Biochemist: The target is bacterial V-type ATP synthase subunit F.

Target sequence: MAVITDAETATGFRLAGVEVHEASDPQAALPHLRALVAADYGLVAVNESLLKGTEDEVSRLMRDRDLPIIIPFPAPQEHLESGEDYIARLVKEHIGFYVKLR

Starting nanobody: QVQLQESGGGLVQAGGSLRLSCAASGQTSSILLMGWFRQAPGKEREFVALIILKTDETYYADSVQGRFTISRDNAETTVYLQMNSLKPEDTAVYYCAALERSPDNALVYIDYWGQGTQVTVSS

Predicted starting complex, target first:
Amino acid sequence: MAVITDAETATGFRLAGVEVHEASDPQAALPHLRALVAADYGLVAVNESLLKGTEDEVSRLMRDRDLPIIIPFPAPQEHLESGEDYIARLVKEHIGFYVKLR
Amino acid sequence: QVQLQESGGGLVQAGGSLRLSCAASGQTSSILLMGWFRQAPGKEREFVALIILKTDETYYADSVQGRFTISRDNAETTVYLQMNSLKPEDTAVYYCAALERSPDNALVYIDYWGQGTQVTVSS
């Protein structure tokens, strides 16, 4: 699995050993998402602020594709958990699943 | 549109094993992943295991890693949970779940749930 997020949250995910791609805005995030979709990832978590205004483009990108499962997550306001635990909680909250990252 | 039916629950001694099954029926061709959750009395439902159907990639909760194995039947849309080295703490109702992507929005998902099967591990 991989994460697309801003520089502020990227360090926490990297310290947890998660593959991270940084973007400062939605337009900068799209190339990362396209690359991950082409690489046949199963799960991709994306900071939801980096998806603003790209919903139609993401839907076009995912046309005729099953994977990845794209998990939007809110920008963290306070870091009370490890990056792994935070992502796993967000997955549970958004799709009813809790996934432990490696 | 999709119905999930669990089976295989029961009473087992600590250290024992059980195998749960979940059969999906209906319009199953668009299911992306299936998984298992559990809920003990007075506790929140928690994740146990999931499998991505196209790739067979698997993910487990820390509490079951190394003891439980999720798998599926290639010929049918059926997933299994092999539970070994069972502990009293594994006592719960186990729910099967399935996930598909909404046709209207690639960032929206539809989840399906079974009715649950009771697993009781006695000490």

Structural biologist: All structures and effects on binding here come from prediction, not laboratory measurement.

Biochemist: Would G35M/R101Y/L107W leave the nanobody binding any differently?

Structural biologist: Yes, far more weakly, by prediction. Originally, binder R101 hydrogen-bonds to the backbone of target R65, D66 and P68, while binder L107 rests against target L51, E55, V58 and I70. Binder G35 makes no steady contact. The variant cannot be placed reliably, and no single substitution can be blamed.

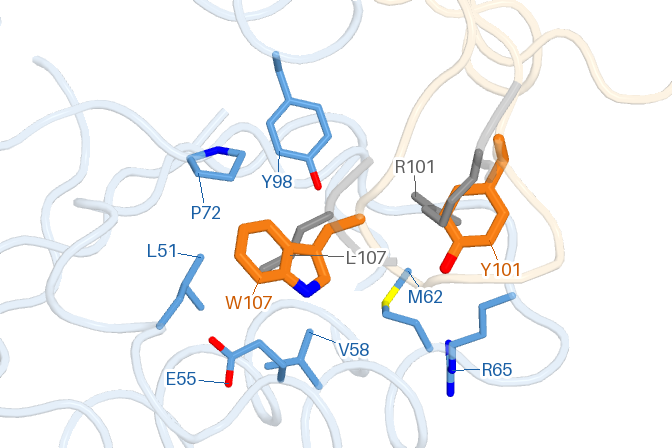
L107W and R101Y near target L51, V58, M62 and R65, with old side chains gray, new ones orange and target residues blue. The close-ups each come from a single predicted structure, whose polar contacts are dashed; the text follows the consensus of the predictions, so the two can differ.

Biochemist: Does L107W/I110T/D111V outperform the starting design at binding?

Structural biologist: No, they are predicted to perform alike. The larger tryptophan adds target P72, valine meets target V99, and binder position 110 stays unengaged. Binder A106, however, loses its packing and backbone hydrogen bond with target S59, perhaps offsetting those additions.

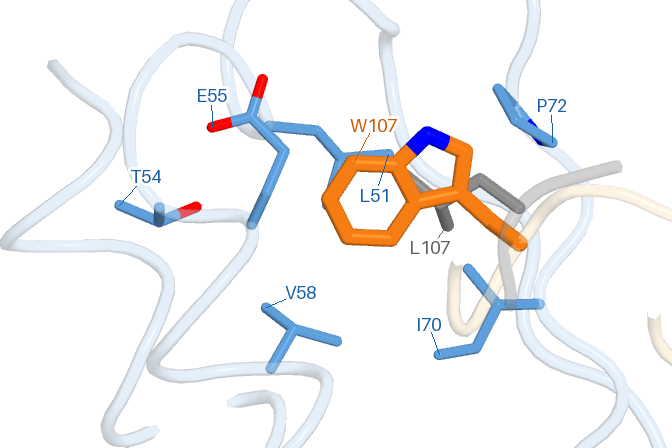
L107W among target L51, E55, V58, I70 and P72.

Biochemist: What does Y59K/R101S/L107E do to binding?

Structural biologist: It greatly weakens predicted binding, leaving no trustworthy pose. Binder Y59 only grazes target M1 and L43 beforehand. Serine is probably too short to replace arginine's hydrogen bonds, and glutamate would bring charge into a largely hydrophobic patch beside target E55.

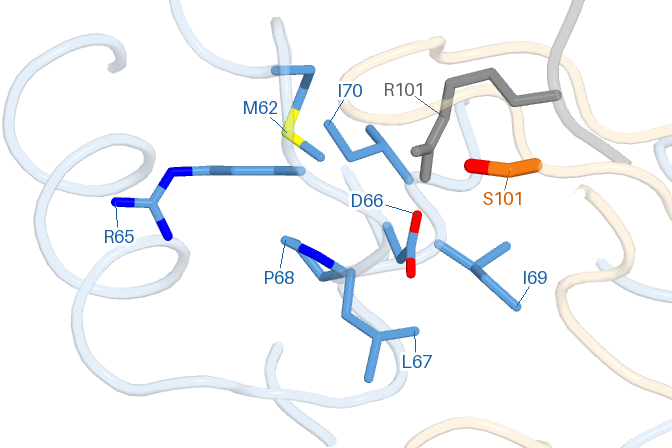
R101S, laid onto the earlier design's pose, near target R65, D66 and P68.

Biochemist: Would N105S/I110T be a gain or a loss for binding?

Structural biologist: Neither, as modelled. Serine brushes target S59 just as asparagine does, and binder position 110 has no steady contact either way.

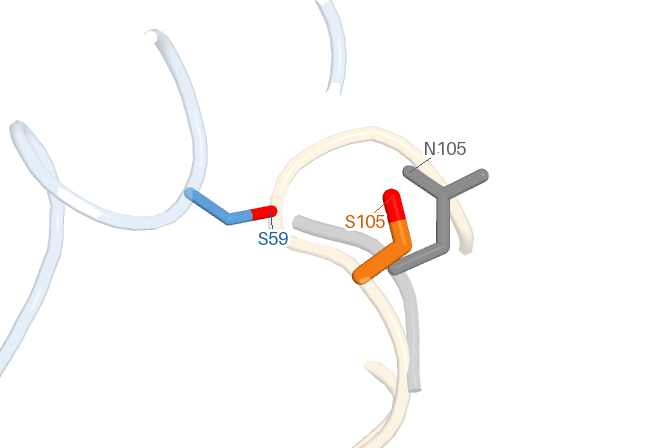
N105S beside target S59.

Biochemist: In what direction, if any, would N105L/A106G move binding?

Structural biologist: Downward in the prediction, with the placement uncertain. Binder N105 hardly reaches the target, but binder A106 sits against target V58, S59 and M62. Glycine removes its methyl group and may loosen the CDR3 loop.

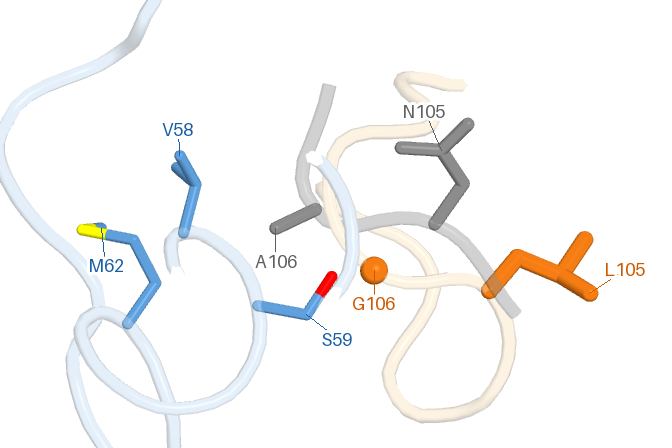
A106G and N105L near target V58, S59 and M62.

Biochemist: Would I52L/N105S/Y109R bind any differently from the starting design?

Structural biologist: Yes, it is expected to bind far more weakly, with no dependable pose. Originally, binder I52 in CDR2 contacts target G42 and L43, while binder Y109 lies against target I69 and I70 and hydrogen-bonds to the latter's backbone. Arginine may suit that hydrophobic strand poorly, though I52L could contribute. N105S appears tolerated in the earlier pairing.

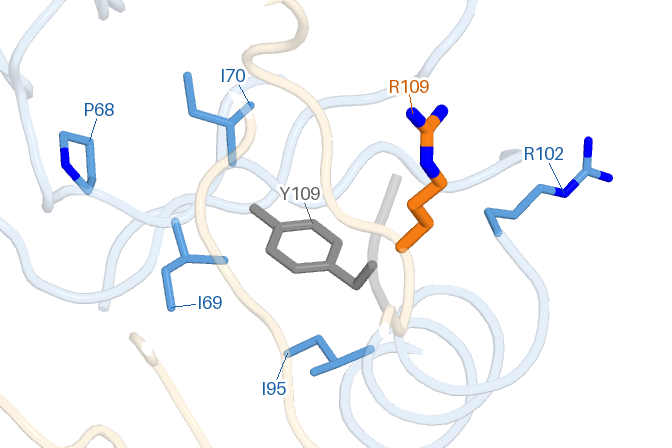
Y109R near target P68, I69 and I70.

Biochemist: Does A106P/L107W/V108I outperform the starting design?

Structural biologist: Yes, its predicted binding is stronger, making it the best design so far. Tryptophan keeps leucine's contacts and adds target P72. Proline retains target V58 and S59 but gives up M62 and the backbone hydrogen bond, while binder position 108 remains unengaged. Since the earlier tryptophan variants bring no gain, proline may help by stiffening the loop, but its effect is not isolated.

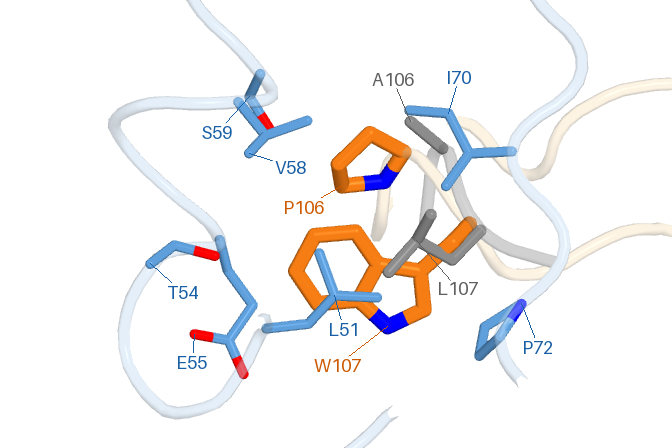
L107W and A106P among target L51, V58, S59, I70 and P72.

Biochemist: What does adding T55I/D111V to that design do?

Structural biologist: It strengthens computed binding, and both substitutions carry forward. In CDR2, isoleucine turns a glancing contact with target L67 into packing. Valine settles against target Y98, whereas aspartate only skims target V99 and R102. The added hydrophobic contact plausibly outweighs binder K54's lost packing against target D66.

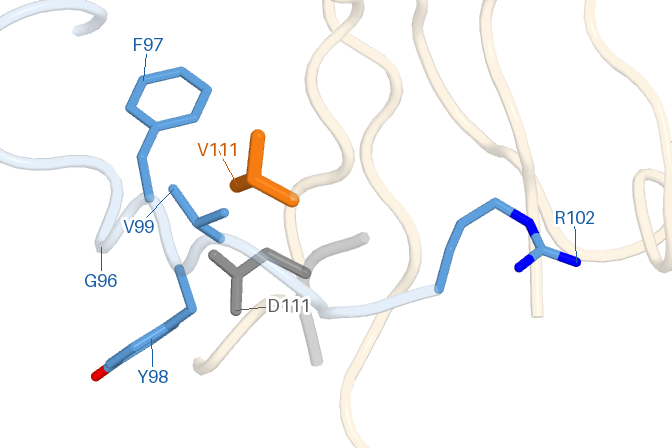
D111V near target Y98, V99 and R102.

Biochemist: Would N105S/W107Y/V111A be a gain or a loss?

Structural biologist: A predicted loss. Serine gains a hydrogen bond to target E55, but tyrosine loses target T54, and alanine exchanges target Y98 for I95. The two smaller side chains may cover the hydrophobic surface less fully.

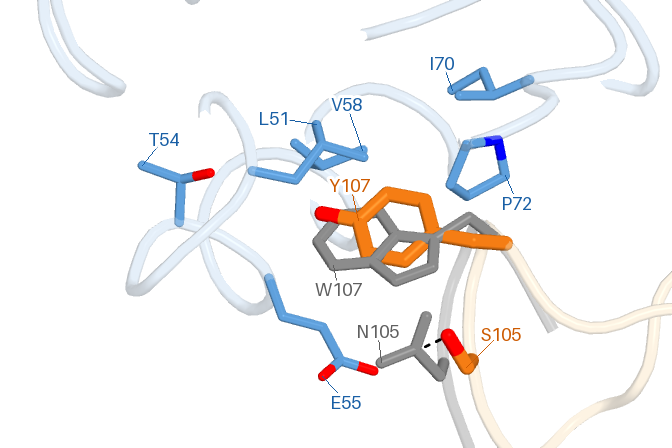
W107Y and N105S near target L51, T54, E55 and P72.

Biochemist: Which way, if any, would W107F/V111D move binding?

Structural biologist: Downward, as computed. Phenylalanine misses target T54 and P72, and aspartate gives up target Y98. Binder D62 also loses target D85, although binder P106 gains target E55. Reduced nonpolar packing is a plausible cause.

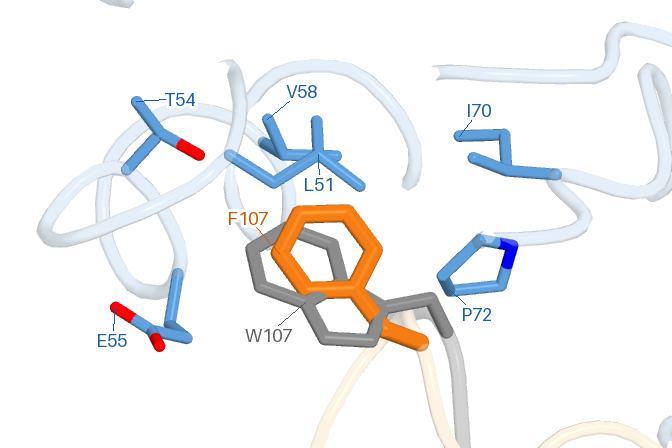
W107F among target L51, T54, V58, I70 and P72.

Biochemist: Would I52K/Y109H/I110L bind any differently from the best design so far?

Structural biologist: Yes, far more weakly in the prediction, which finds no convincing arrangement. Beforehand, binder I52 nestles among target G42, L43, L67 and I69, where lysine's charge is probably unwelcome. Histidine may fail to reproduce tyrosine's packing and hydrogen bond at target I70. Binder I110 has only a marginal contact with target Y98 to lose.

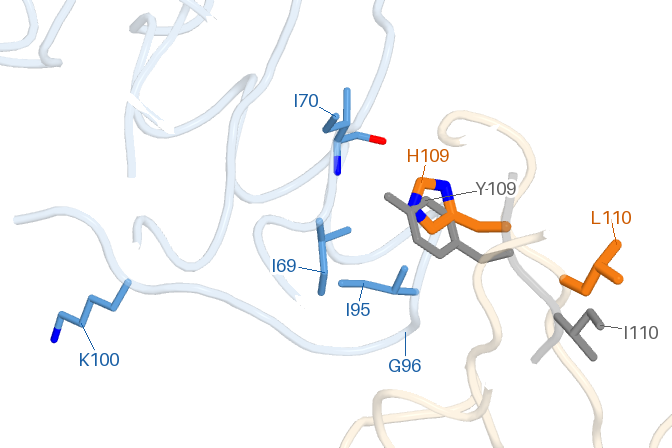
Y109H and I110L near target I69, I70 and I95.

Biochemist: Does S102A/N105S outperform the best design so far?

Structural biologist: Yes, it is predicted to bind better, and both substitutions are kept. The contacts don't explain why. Neither new residue steadily touches the target, asparagine's faint contact with target E55 disappears, and binder L50, W107 and W113 lose target V91, T54 and V99, respectively.

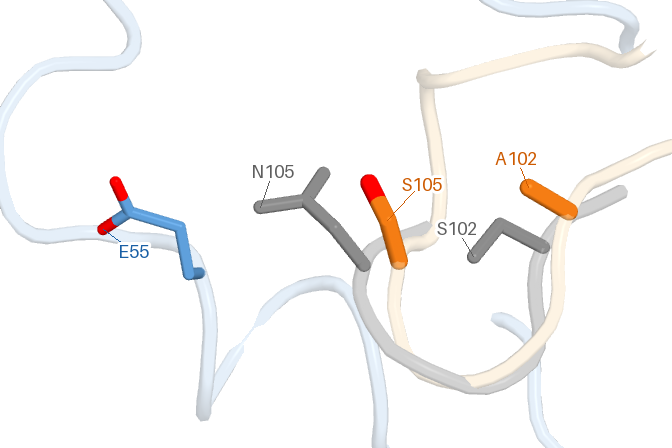
N105S and S102A with target E55.

Biochemist: What does S105N/W107F/I108S do to binding?

Structural biologist: It sharply weakens modelled binding, again with little explanation from the contacts. Phenylalanine keeps tryptophan's partners, asparagine grazes target E55, serine gains target Y98, and binder W113 regains target V99. A smaller ring or altered loop shape might be responsible.

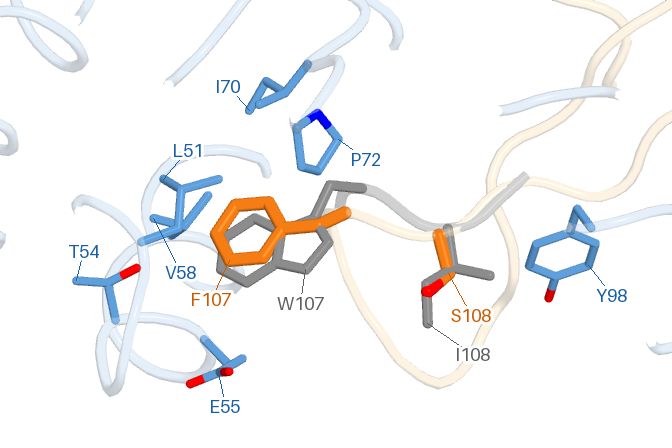
W107F and I108S near target L51, V58, I70, P72 and Y98.

Biochemist: Would D104G/I110T be a gain or a loss?

Structural biologist: Neither, by prediction, so it is not carried forward. The pose shifts, but these previously unengaged binder positions gain only a light touch between glycine and target E55.

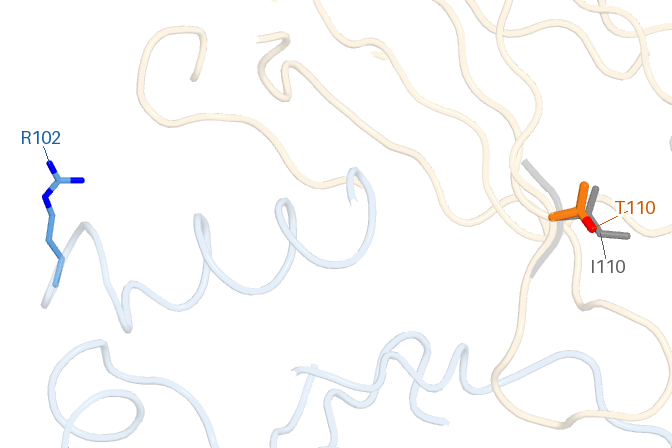
I110T near target R102.

Biochemist: In what direction, if any, would P106E/W107Y move binding?

Structural biologist: Steeply downward, as modelled. Glutamate keeps proline's contacts with target V58, S59 and M62, tyrosine loses target E55, and binder I108 gains target R102. Those changes are modest, so the cost may lie in placing charge on a mostly nonpolar helix face, losing proline's rigidity or shrinking the aromatic ring.

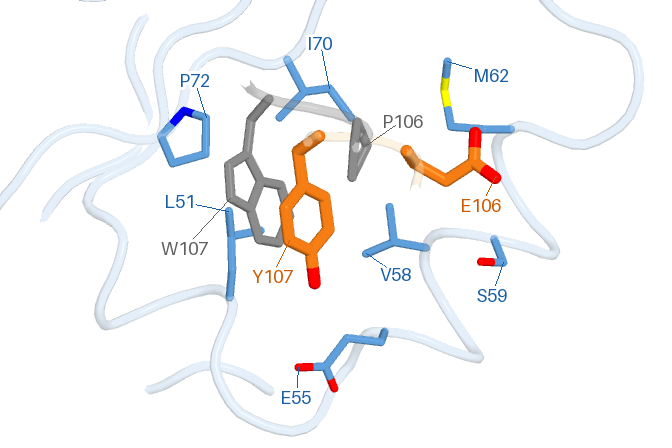
W107Y and P106E among target E55, V58, S59, M62 and I70.

Biochemist: Would R101W/Y109W leave the nanobody binding any differently?

Structural biologist: Yes, predicted binding is far weaker, and the pose is unresolved. In the best design so far, binder R101 hydrogen-bonds to the backbone of target D66 and P68, and binder Y109 to that of target I70. Bulky tryptophans probably cannot reproduce that geometry.

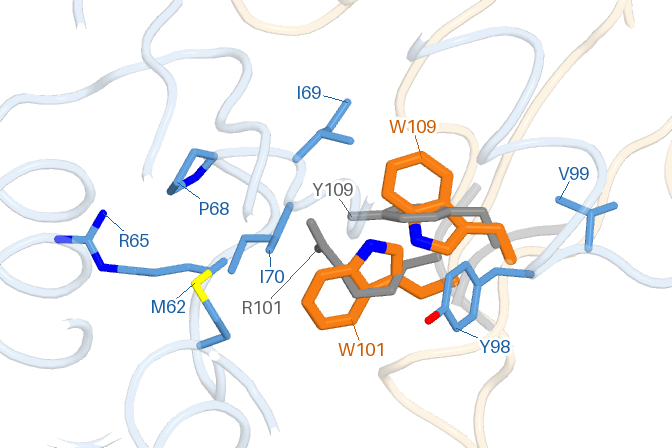
Y109W and R101W near target R65, P68, I69 and I70.

Biochemist: Which design is best overall?

Structural biologist: The one carrying T55I/S102A/N105S/A106P/L107W/V108I/D111V. It has a confidently modelled interface and is predicted to bind far better than the start.

Final sequence: QVQLQESGGGLVQAGGSLRLSCAASGQTSSILLMGWFRQAPGKEREFVALIILKIDETYYADSVQGRFTISRDNAETTVYLQMNSLKPEDTAVYYCAALERAPDSPWIYIVYWGQGTQVTVSS

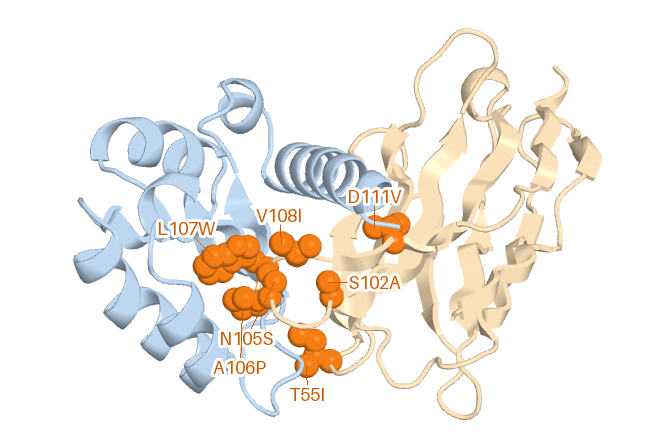
The whole final complex, with the target pale blue, the binder pale orange and side chains that differ from the start as orange spheres.

Biochemist: What does this target want from a binder?

Structural biologist: The predictions favor hydrophobic packing around hydrogen bonds to the target's backbone. In the binder's CDR3, that means R101 and Y109 bonding to the target's D66 to I70 stretch, a large W107 spanning target L51, V58, I70 and P72, a compact P106 against the helix, and a nonpolar V111 near target I95.

Binder L32, L33, I52 and I55 supply aliphatic packing around target L67 and I69. Binder Y59 hydrogen-bonds to the backbone of target M1, and framework E44 and R45 hold target K92 through a salt bridge and a backbone hydrogen bond. The predictions also favor binder A102 and S105 together, for reasons the contacts leave open.

They disfavor variants that replace binder R101 or Y109, shrink W107, put glycine at 106, or place charge at 52, 106 or 107. Because every variant combines substitutions, these preferences at individual positions remain inferences.